Designing a Minibinder for Bacterioferritin

How does a small helical protein grip a surface where oily and charged side chains lie side by side? This site on bacterioferritin, a bacterial iron-storage protein, mixes leucines, methionines and alanines with lysine, arginines and aspartates. Covering nonpolar groups is generally favorable, but taking water away from a charge has a cost.

Target sequence: MRGNEAIIAYLNRYLAFELTGIKQYLLHSRSAADQGFSRLAEVQLEYSREEATHAARIMDRILFLEGVPTLVDMHPVELGQDALQQLGHDQRLVTEAIALLREGIAACEQVADFVSRDFLREMLDDEERHSHWIATQLDLAAKIGRQNYLQSQV

Starting binder sequence: DDREDRREAEKEADEYFDEFFDEFYEYYKKNPGFDPEVMERFQEFIDRFLESFIKLFIDFKRNGPSDKERVDRFFEIFERLAEIFS

Structure prediction before any mutation:
């Protein structure tokens, strides 16, 4: 099906965010595991898996609309020096993803692309849950102290 | 749409990812730290993976069976990457 060019362009913009997330969460998982924070590492890996689910759905939609998935907008990841700084970097990425998803949902509404709108809304729910989890971790670290928080992640 | 062309493409993809994961796994096992140079190398491996992965996803649309089989194959290969990090 020939899709709306603006929607295809948006899906590729958002795909770049998903690919960045896959990479960032994998590297943060590796970093946490290397430091012995195996609970945090496992959660980070699961969020990378979640981003892979999103990426597959977006690429499938782009191809259905007769567009071409691209990697050209994927950015290098600047890793945080420690687990809490890494969570801060993750929160920033998820916050940007939420804003971009809200833009895409509105754009899909305007052109009556309800199939794209619907799965973008599902992704928005996932990103809001992720953002909430990160905020909860950062708040917990502030309340019980850095060392106590990190010890709880072994 | 040629069955033989599809079989050749799938075989070539399997061989590529087998070689890629052998290389990555060996590097991962040898480098246990969070050294900036090691993490930069991990970024390069992941970038190479993602580039090849998108090309495979596109090739399956053109020559592959169903949308479901394409997505299932995507997750099969992605899980190999995730298992390195688990």
């Amino acid at each position: 099906m020939r899709g709306n060019e603006a929607i295809i362009a948006y899906l590729n913009r958002y795909l770049a965010f998903e690919l960045t997330g896959i990479k960032q969460y994998l590297l943060h998982s590796r970093s946490a595991a290397d430091q012995g924070f195996s609970r945090l590492a496992e959660v980070q890996l699961e969020y990378s898996r979640e981003e892979a689910t999103h990426a597959a759905r977006i690429m499938d939609r782009i191809l259905f609309l007769e567009g071409v998935p691209t990697l050209v907008d994927m950015h290098p990841v600047e890793l945080g020096q420690d687990a809490l700084q890494q969570l801060g970097h993750d929160q920033r990425l998820v916050t940007e993803a939420i804003a971009l998803l809200r833009e895409g949902i509105a754009a899909c509404e305007q052109v009556a692309d309800f199939v794209s709108r619907d799965f973008l809304r599902e992704m928005l729910d996932d990103e809001e849950r992720h953002s909430h989890w990160i905020a909860t971790q950062l708040d917990l670290a502030a309340k019980i102290g850095r060392q106590n928080y990190l010890q709880s992640q072994v | 749409d040629d069955r033989e062309d599809r079989r050749e493409a799938e075989k070539e993809a399997d061989e590529y990812f087998d070689e890629f994961f052998d290389e990555f796994y060996e590097y991962y096992k040898k480098n246990p730290g969070f050294d900036p140079e090691v993490m930069e190398r991990f970024q390069e491996f992941i970038d190479r993976f993602l580039e090849s992965f998108i090309k495979l996803f596109i090739d399956f649309k053109r020559n592959g069976p169903s949308d479901k089989e394409r997505v299932d194959r995507f997750f099969e290969i992605f899980e190999r990457l995730a298992e390195i990090f688990s």

Every structure here, like every gain, loss or neutral effect, is computed rather than measured. Each mutant is compared with the parent sequence, the best binder so far. Residues belong to the binder unless marked as the target's.

Problem: If L81I were the only difference from the parent sequence, would predicted binding remain the same?

Solution: No, it would fall sharply. L81, in helix 3, rests against target L26, which isoleucine only grazes. Branching nearer the backbone probably spoils the fit.

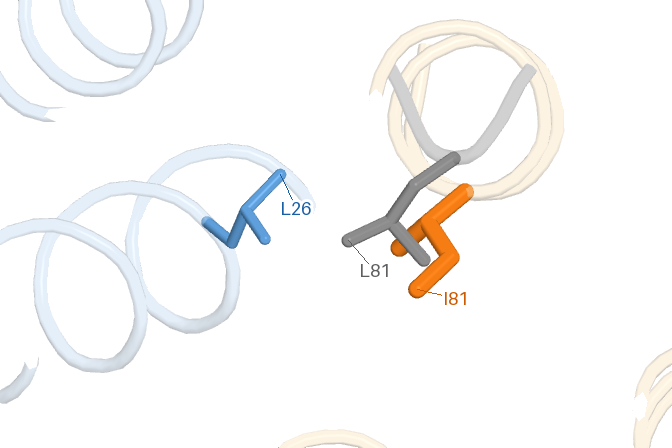
L81I beside target L26, with the old side chain gray, the new one orange and the target blue. Each close-up shows one of several predicted models, with close polar atoms joined by dashes; the text goes by what most predictions agree on, which may be fewer bonds.

Problem: Say we engineer in F74Y and E79Q. Gain, loss, or no real change in predicted binding?

Solution: A large loss. In helix 3, position 74 leaves target A52, A56 and M59, a nonpolar patch that may reject tyrosine's hydroxyl. Neutral Q79 gives up the salt bridge to target R49. Either mutation could be responsible.

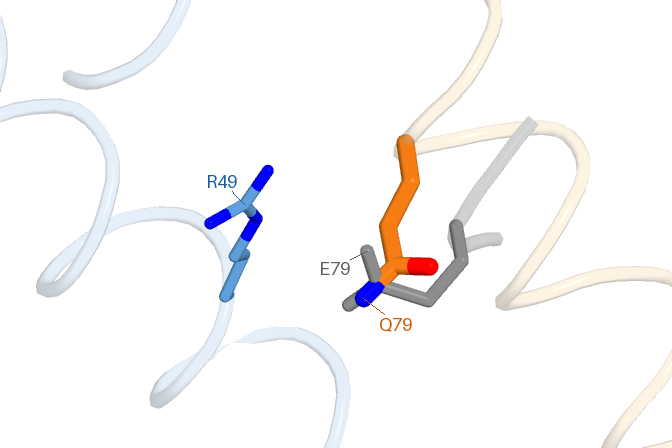
E79Q beside target R49.

Problem: Is predicted binding lower or higher after F85R?

Solution: Lower. F85, ending helix 3, lies against target L26 and R30. Arginine loses the leucine and only brushes the target's arginine, perhaps because their charges repel.

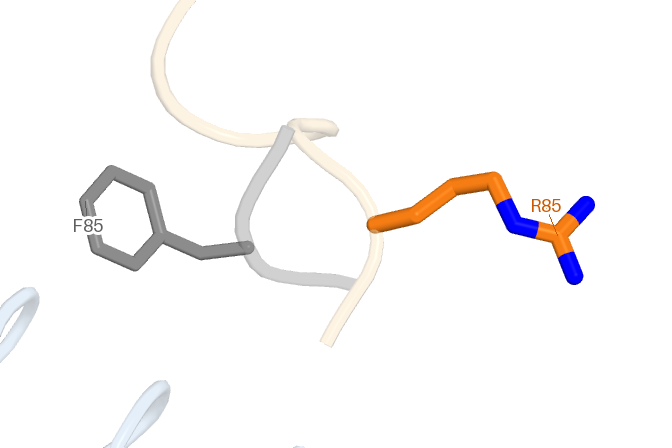
F85R, with the old binder laid onto the new pose.

Problem: With Y28F and I54R as the only differences, would modelled binding remain the same?

Solution: Yes, roughly. Position 28 in helix 1 loses target R30. In helix 2, R54 leaves target M59 but keeps target L71, reaches target T70 and hydrogen-bonds to the backbone of target P69. These changes may offset each other, and the parent sequence stands.

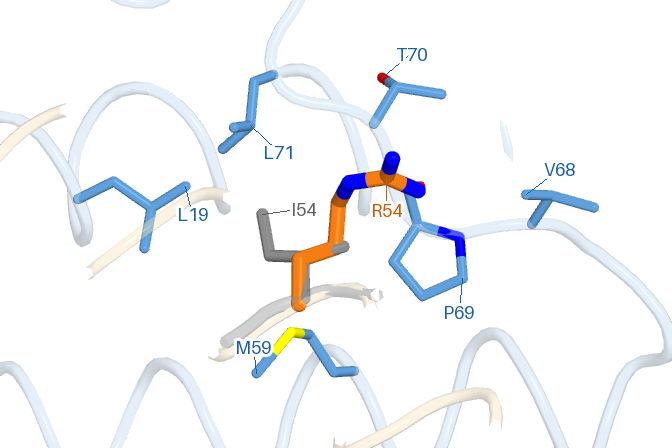
I54R among target M59, P69, T70 and L71.

Problem: Suppose we introduce P32N. Is the prediction a gain, a loss, or no real change?

Solution: A large loss. Loop residue P32 only skims target R30 and D34, and asparagine makes no steady contact. Yet Y28 also loses target R30, and M39 loses target L27, so proline's rigidity may position the neighboring helices.

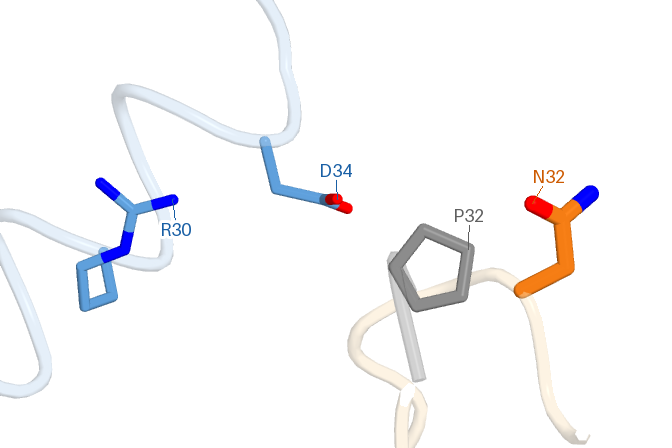
P32N near target R30 and D34.

Problem: Is computed binding lower or higher after F42D and I54Q?

Solution: Lower. Both helix 2 positions keep their partners. D42 adds a salt bridge to target R30, and Q54 adds hydrogen bonds to the target backbone at T70 and V72. Although F53 gains target M59, M39 loses target L27 and L50 loses target L19. The polar bonds may not repay the cost of shedding water.

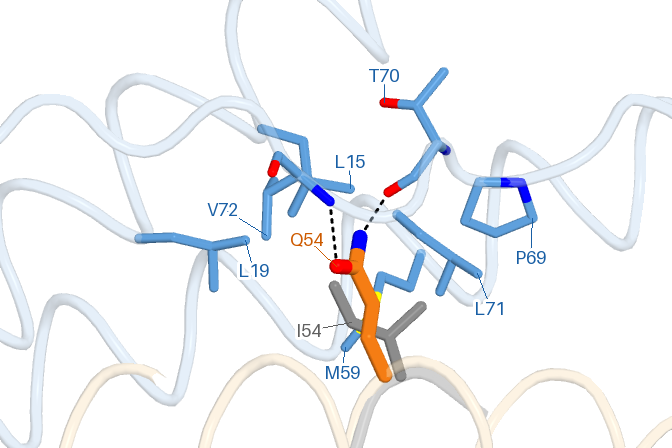
I54Q among target M59, T70, L71 and V72.

Problem: If only D47N and F53M were introduced, would predicted binding stay the same?

Solution: No, it would increase. In helix 2, N47 replaces the salt bridge to target K23 with a hydrogen bond and still touches target M74. Neither residue at 53 steadily contacts the target, while D67 now meets target D60. The contacts do not clearly explain the gain. Both mutations enter the parent sequence.

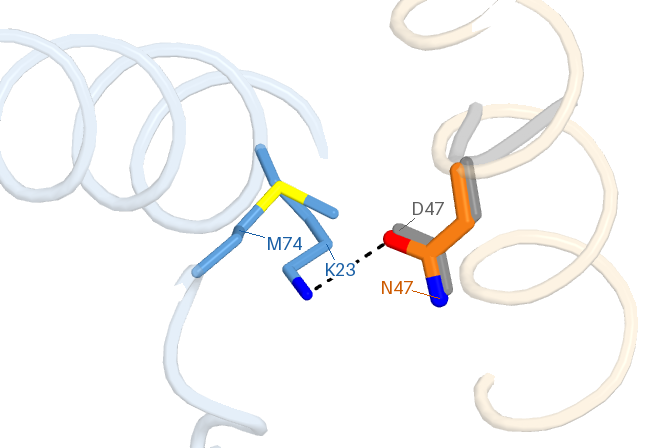
D47N beside target K23 and M74.

Problem: Say we build in F34Q and S86F. Gain, loss, or no real change in modelled binding?

Solution: A large loss. Loop residue F34 covers target L27, R30, S31 and D34, whereas glutamine merely grazes target Q81. The terminal F86 gains target S29, R30, A33 and L45, apparently without making up for the missing ring.

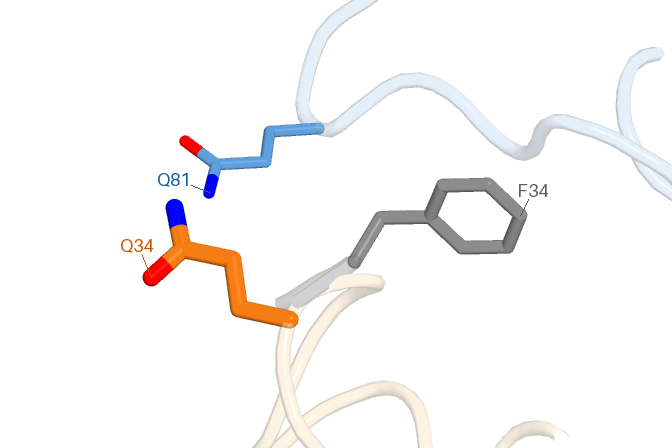
F34Q near target Q81, with the old binder laid onto the new pose.

Problem: Is expected binding lower or higher after F34L alone?

Solution: Much lower. The binder can no longer be placed reliably on the target. Leucine is hydrophobic too, which suggests that the patch around target L27 and S31 needs the broad, flat ring.

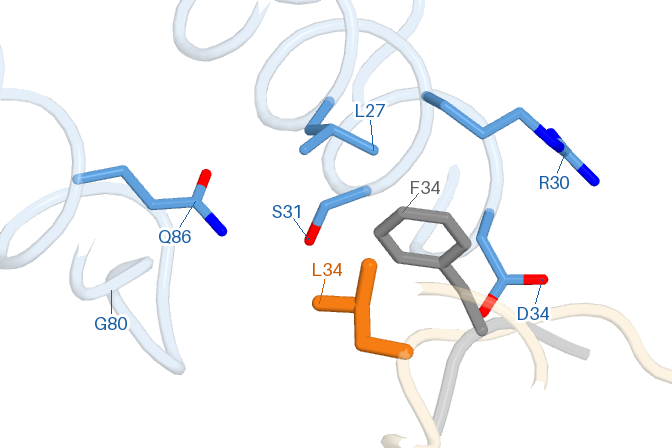
F34L laid onto the earlier pose, near target L27, R30, S31 and D34.

Problem: Would predicted binding remain the same with F57T and E79R?

Solution: No, it would drop steeply, leaving no dependable bound structure. F57 in helix 2 spans target A56, M59, D60 and L63, probably too much surface for threonine. R79 puts a positive charge where glutamate pairs with target R49. Their effects cannot be separated.

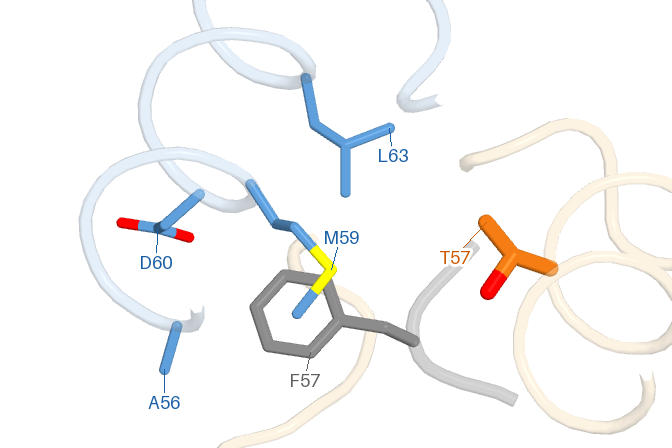
F57T laid onto the earlier pose, near target A56, M59, D60 and L63.

Problem: Suppose we make M39W and N47Y. Gain, loss, or no real change in computed binding?

Solution: A large loss, and the binder's placement becomes uncertain. In the parent sequence, these helix 2 residues meet the target, M39 at its L79 and N47 at its K23 and M74. Either bulky ring might crowd the interface.

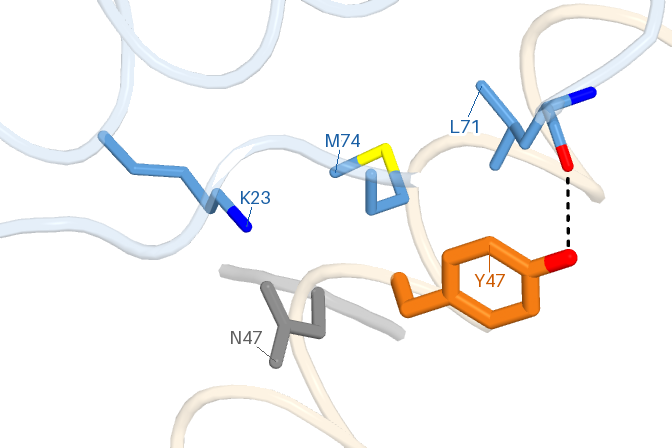
N47Y with target K23, L71 and M74.

Problem: Is predicted binding lower or higher after F75L?

Solution: Higher. F75 in helix 3 only brushes target R49 and T53, while leucine settles against target A52. F34 gains target Q35 and F78 gains target S48, though some other contacts lapse. The smaller side chain may let the helix seat better. F75L joins the parent sequence.

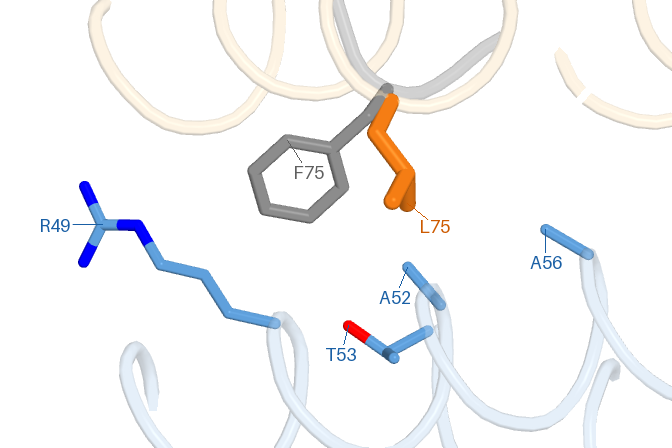
F75L among target R49, A52, T53 and A56.

Problem: If E51D and L81P were the only differences, would modelled binding hold steady?

Solution: No, it would fall greatly, and no reliable complex emerges. Proline probably distorts helix 3 where L81 meets target L26, but shortening E51 in helix 2 could also cost its contact with target L71.

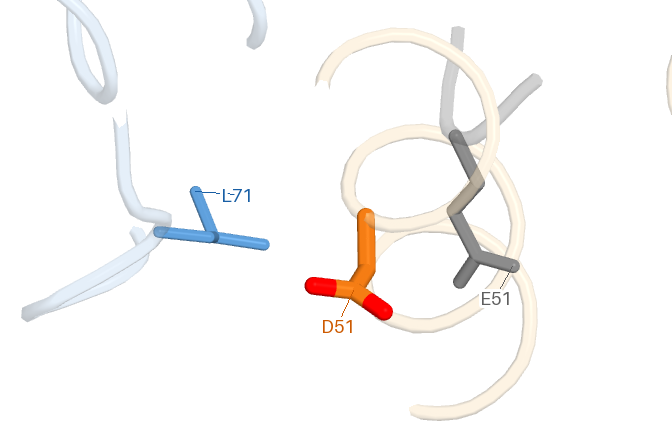
E51D with target L71.

Problem: Say we engineer in Q43N and I54V. Is the prediction a gain, a loss, or no real change?

Solution: No real change. In helix 2, the shorter N43 loses target L27 and V77 but still hydrogen-bonds to target K23. V54 keeps target M59 and L71 and trades target L19 for P69. What remains seems sufficient, though neither mutation is kept.

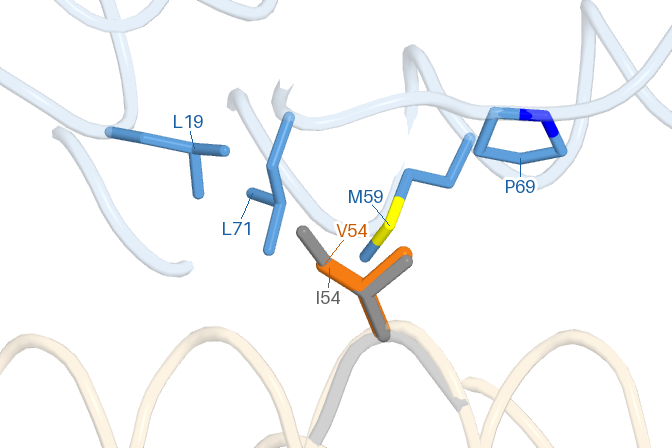
I54V among target L19, M59, P69 and L71.

Problem: Is computed binding lower or higher after I54V and F78Y?

Solution: Neither; essentially the same. V54 again loses target L19. In helix 3, Y78 preserves the ring's contacts with target I22, S48, R49 and A52, adding hydrogen bonds to target S48 and the backbone of target R49. These may merely replace bonds to water. The parent sequence stands.

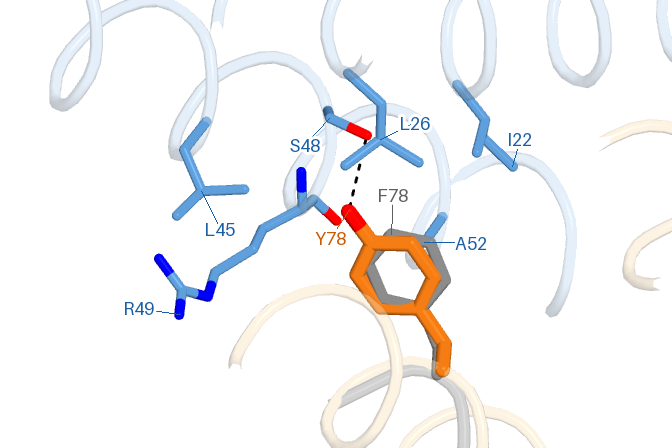
F78Y among target I22, S48, R49 and A52.

Problem: With only E40Y and F78Y, would predicted binding remain the same?

Solution: Yes, approximately. Position 40 in helix 2 has no steady target contact before or after. Y78 forms the same hydrogen bonds but loses target I22, again suggesting that the hydroxyl adds little overall. Neither mutation is carried forward.

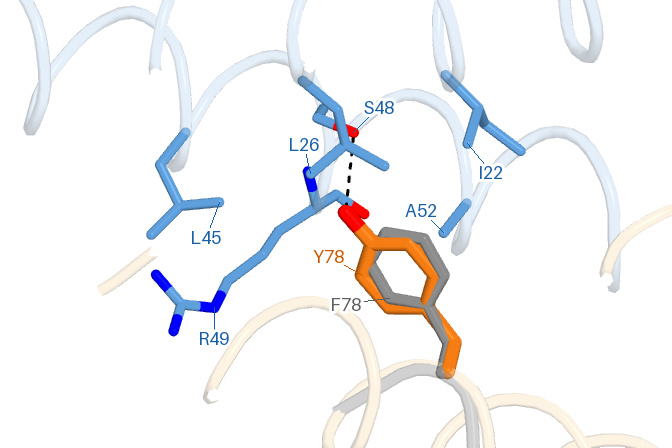
F78Y with target I22, S48, R49 and A52.

Problem: Suppose we introduce D67S and F85L. Gain, loss, or no real change in expected binding?

Solution: A loss. Loop residue S67 gains a hydrogen bond to target D60, which aspartate scarcely touches. L85 keeps target L26 but loses target R30, whose backbone partners shift from N31 and G33 to P32. Together with F85R, this points toward the missing ring, although D67S may contribute.

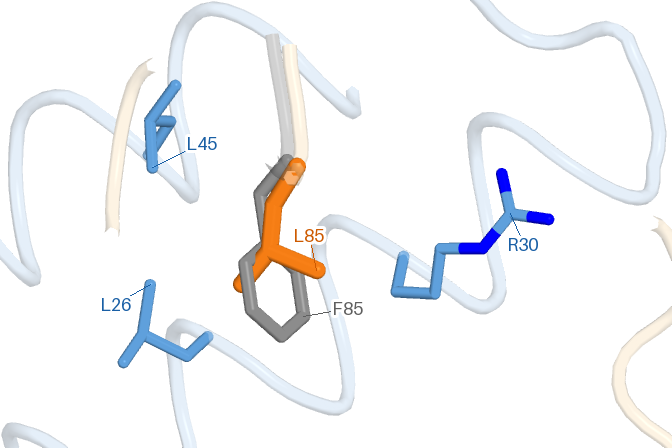
F85L near target L26, R30 and L45.

Problem: Is modelled binding lower or higher after Y28F and F78A?

Solution: Much lower. F28 again loses target R30. A78 gives up target I22, S48 and R49 and hardly reaches target A52. Since Y28F also appears in a neutral mutant, the gap at 78 is the likelier cause, though neither mutation is tested alone.

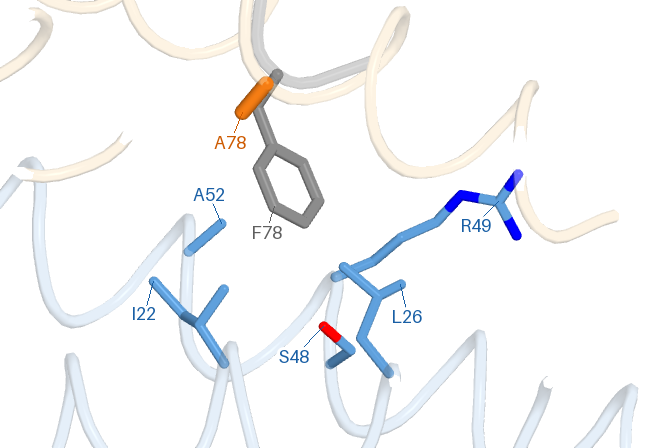
F78A among target I22, S48, R49 and A52.

The best design carries D47N, F53M and F75L, and is predicted to bind far better than the starting binder.

Final sequence: DDREDRREAEKEADEYFDEFFDEFYEYYKKNPGFDPEVMERFQEFINRFLESMIKLFIDFKRNGPSDKERVDRFLEIFERLAEIFS

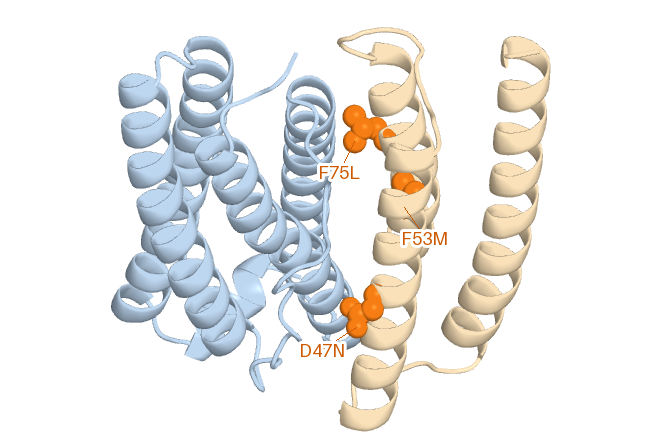
The final complex, with the target pale blue, the binder pale orange and the side chains changed by D47N, F53M and F75L as orange spheres.

So what does this target want? The predictions favor a hydrophobic face on helices 2 and 3, with F57 and F74 over target A56 and M59, phenylalanine or tyrosine at 78 beside target R49, and leucines at 75 and 81 against target A52 and L26, respectively. Around target R30 and S31, they favor rings at 34 and 85, probably also at 42, and proline at 32.

The favored design meets the target's charges with hydrogen bonds from Q43 and N47 to target K23, and salt bridges from R70 to target D60 and E79 to target R49. Position 54 appears fairly tolerant. The predictions argue against shrinking well-seated rings and, less directly, against proline within helix 3, removing the negative charge at 79, or trading nonpolar contact for extra polar bonds.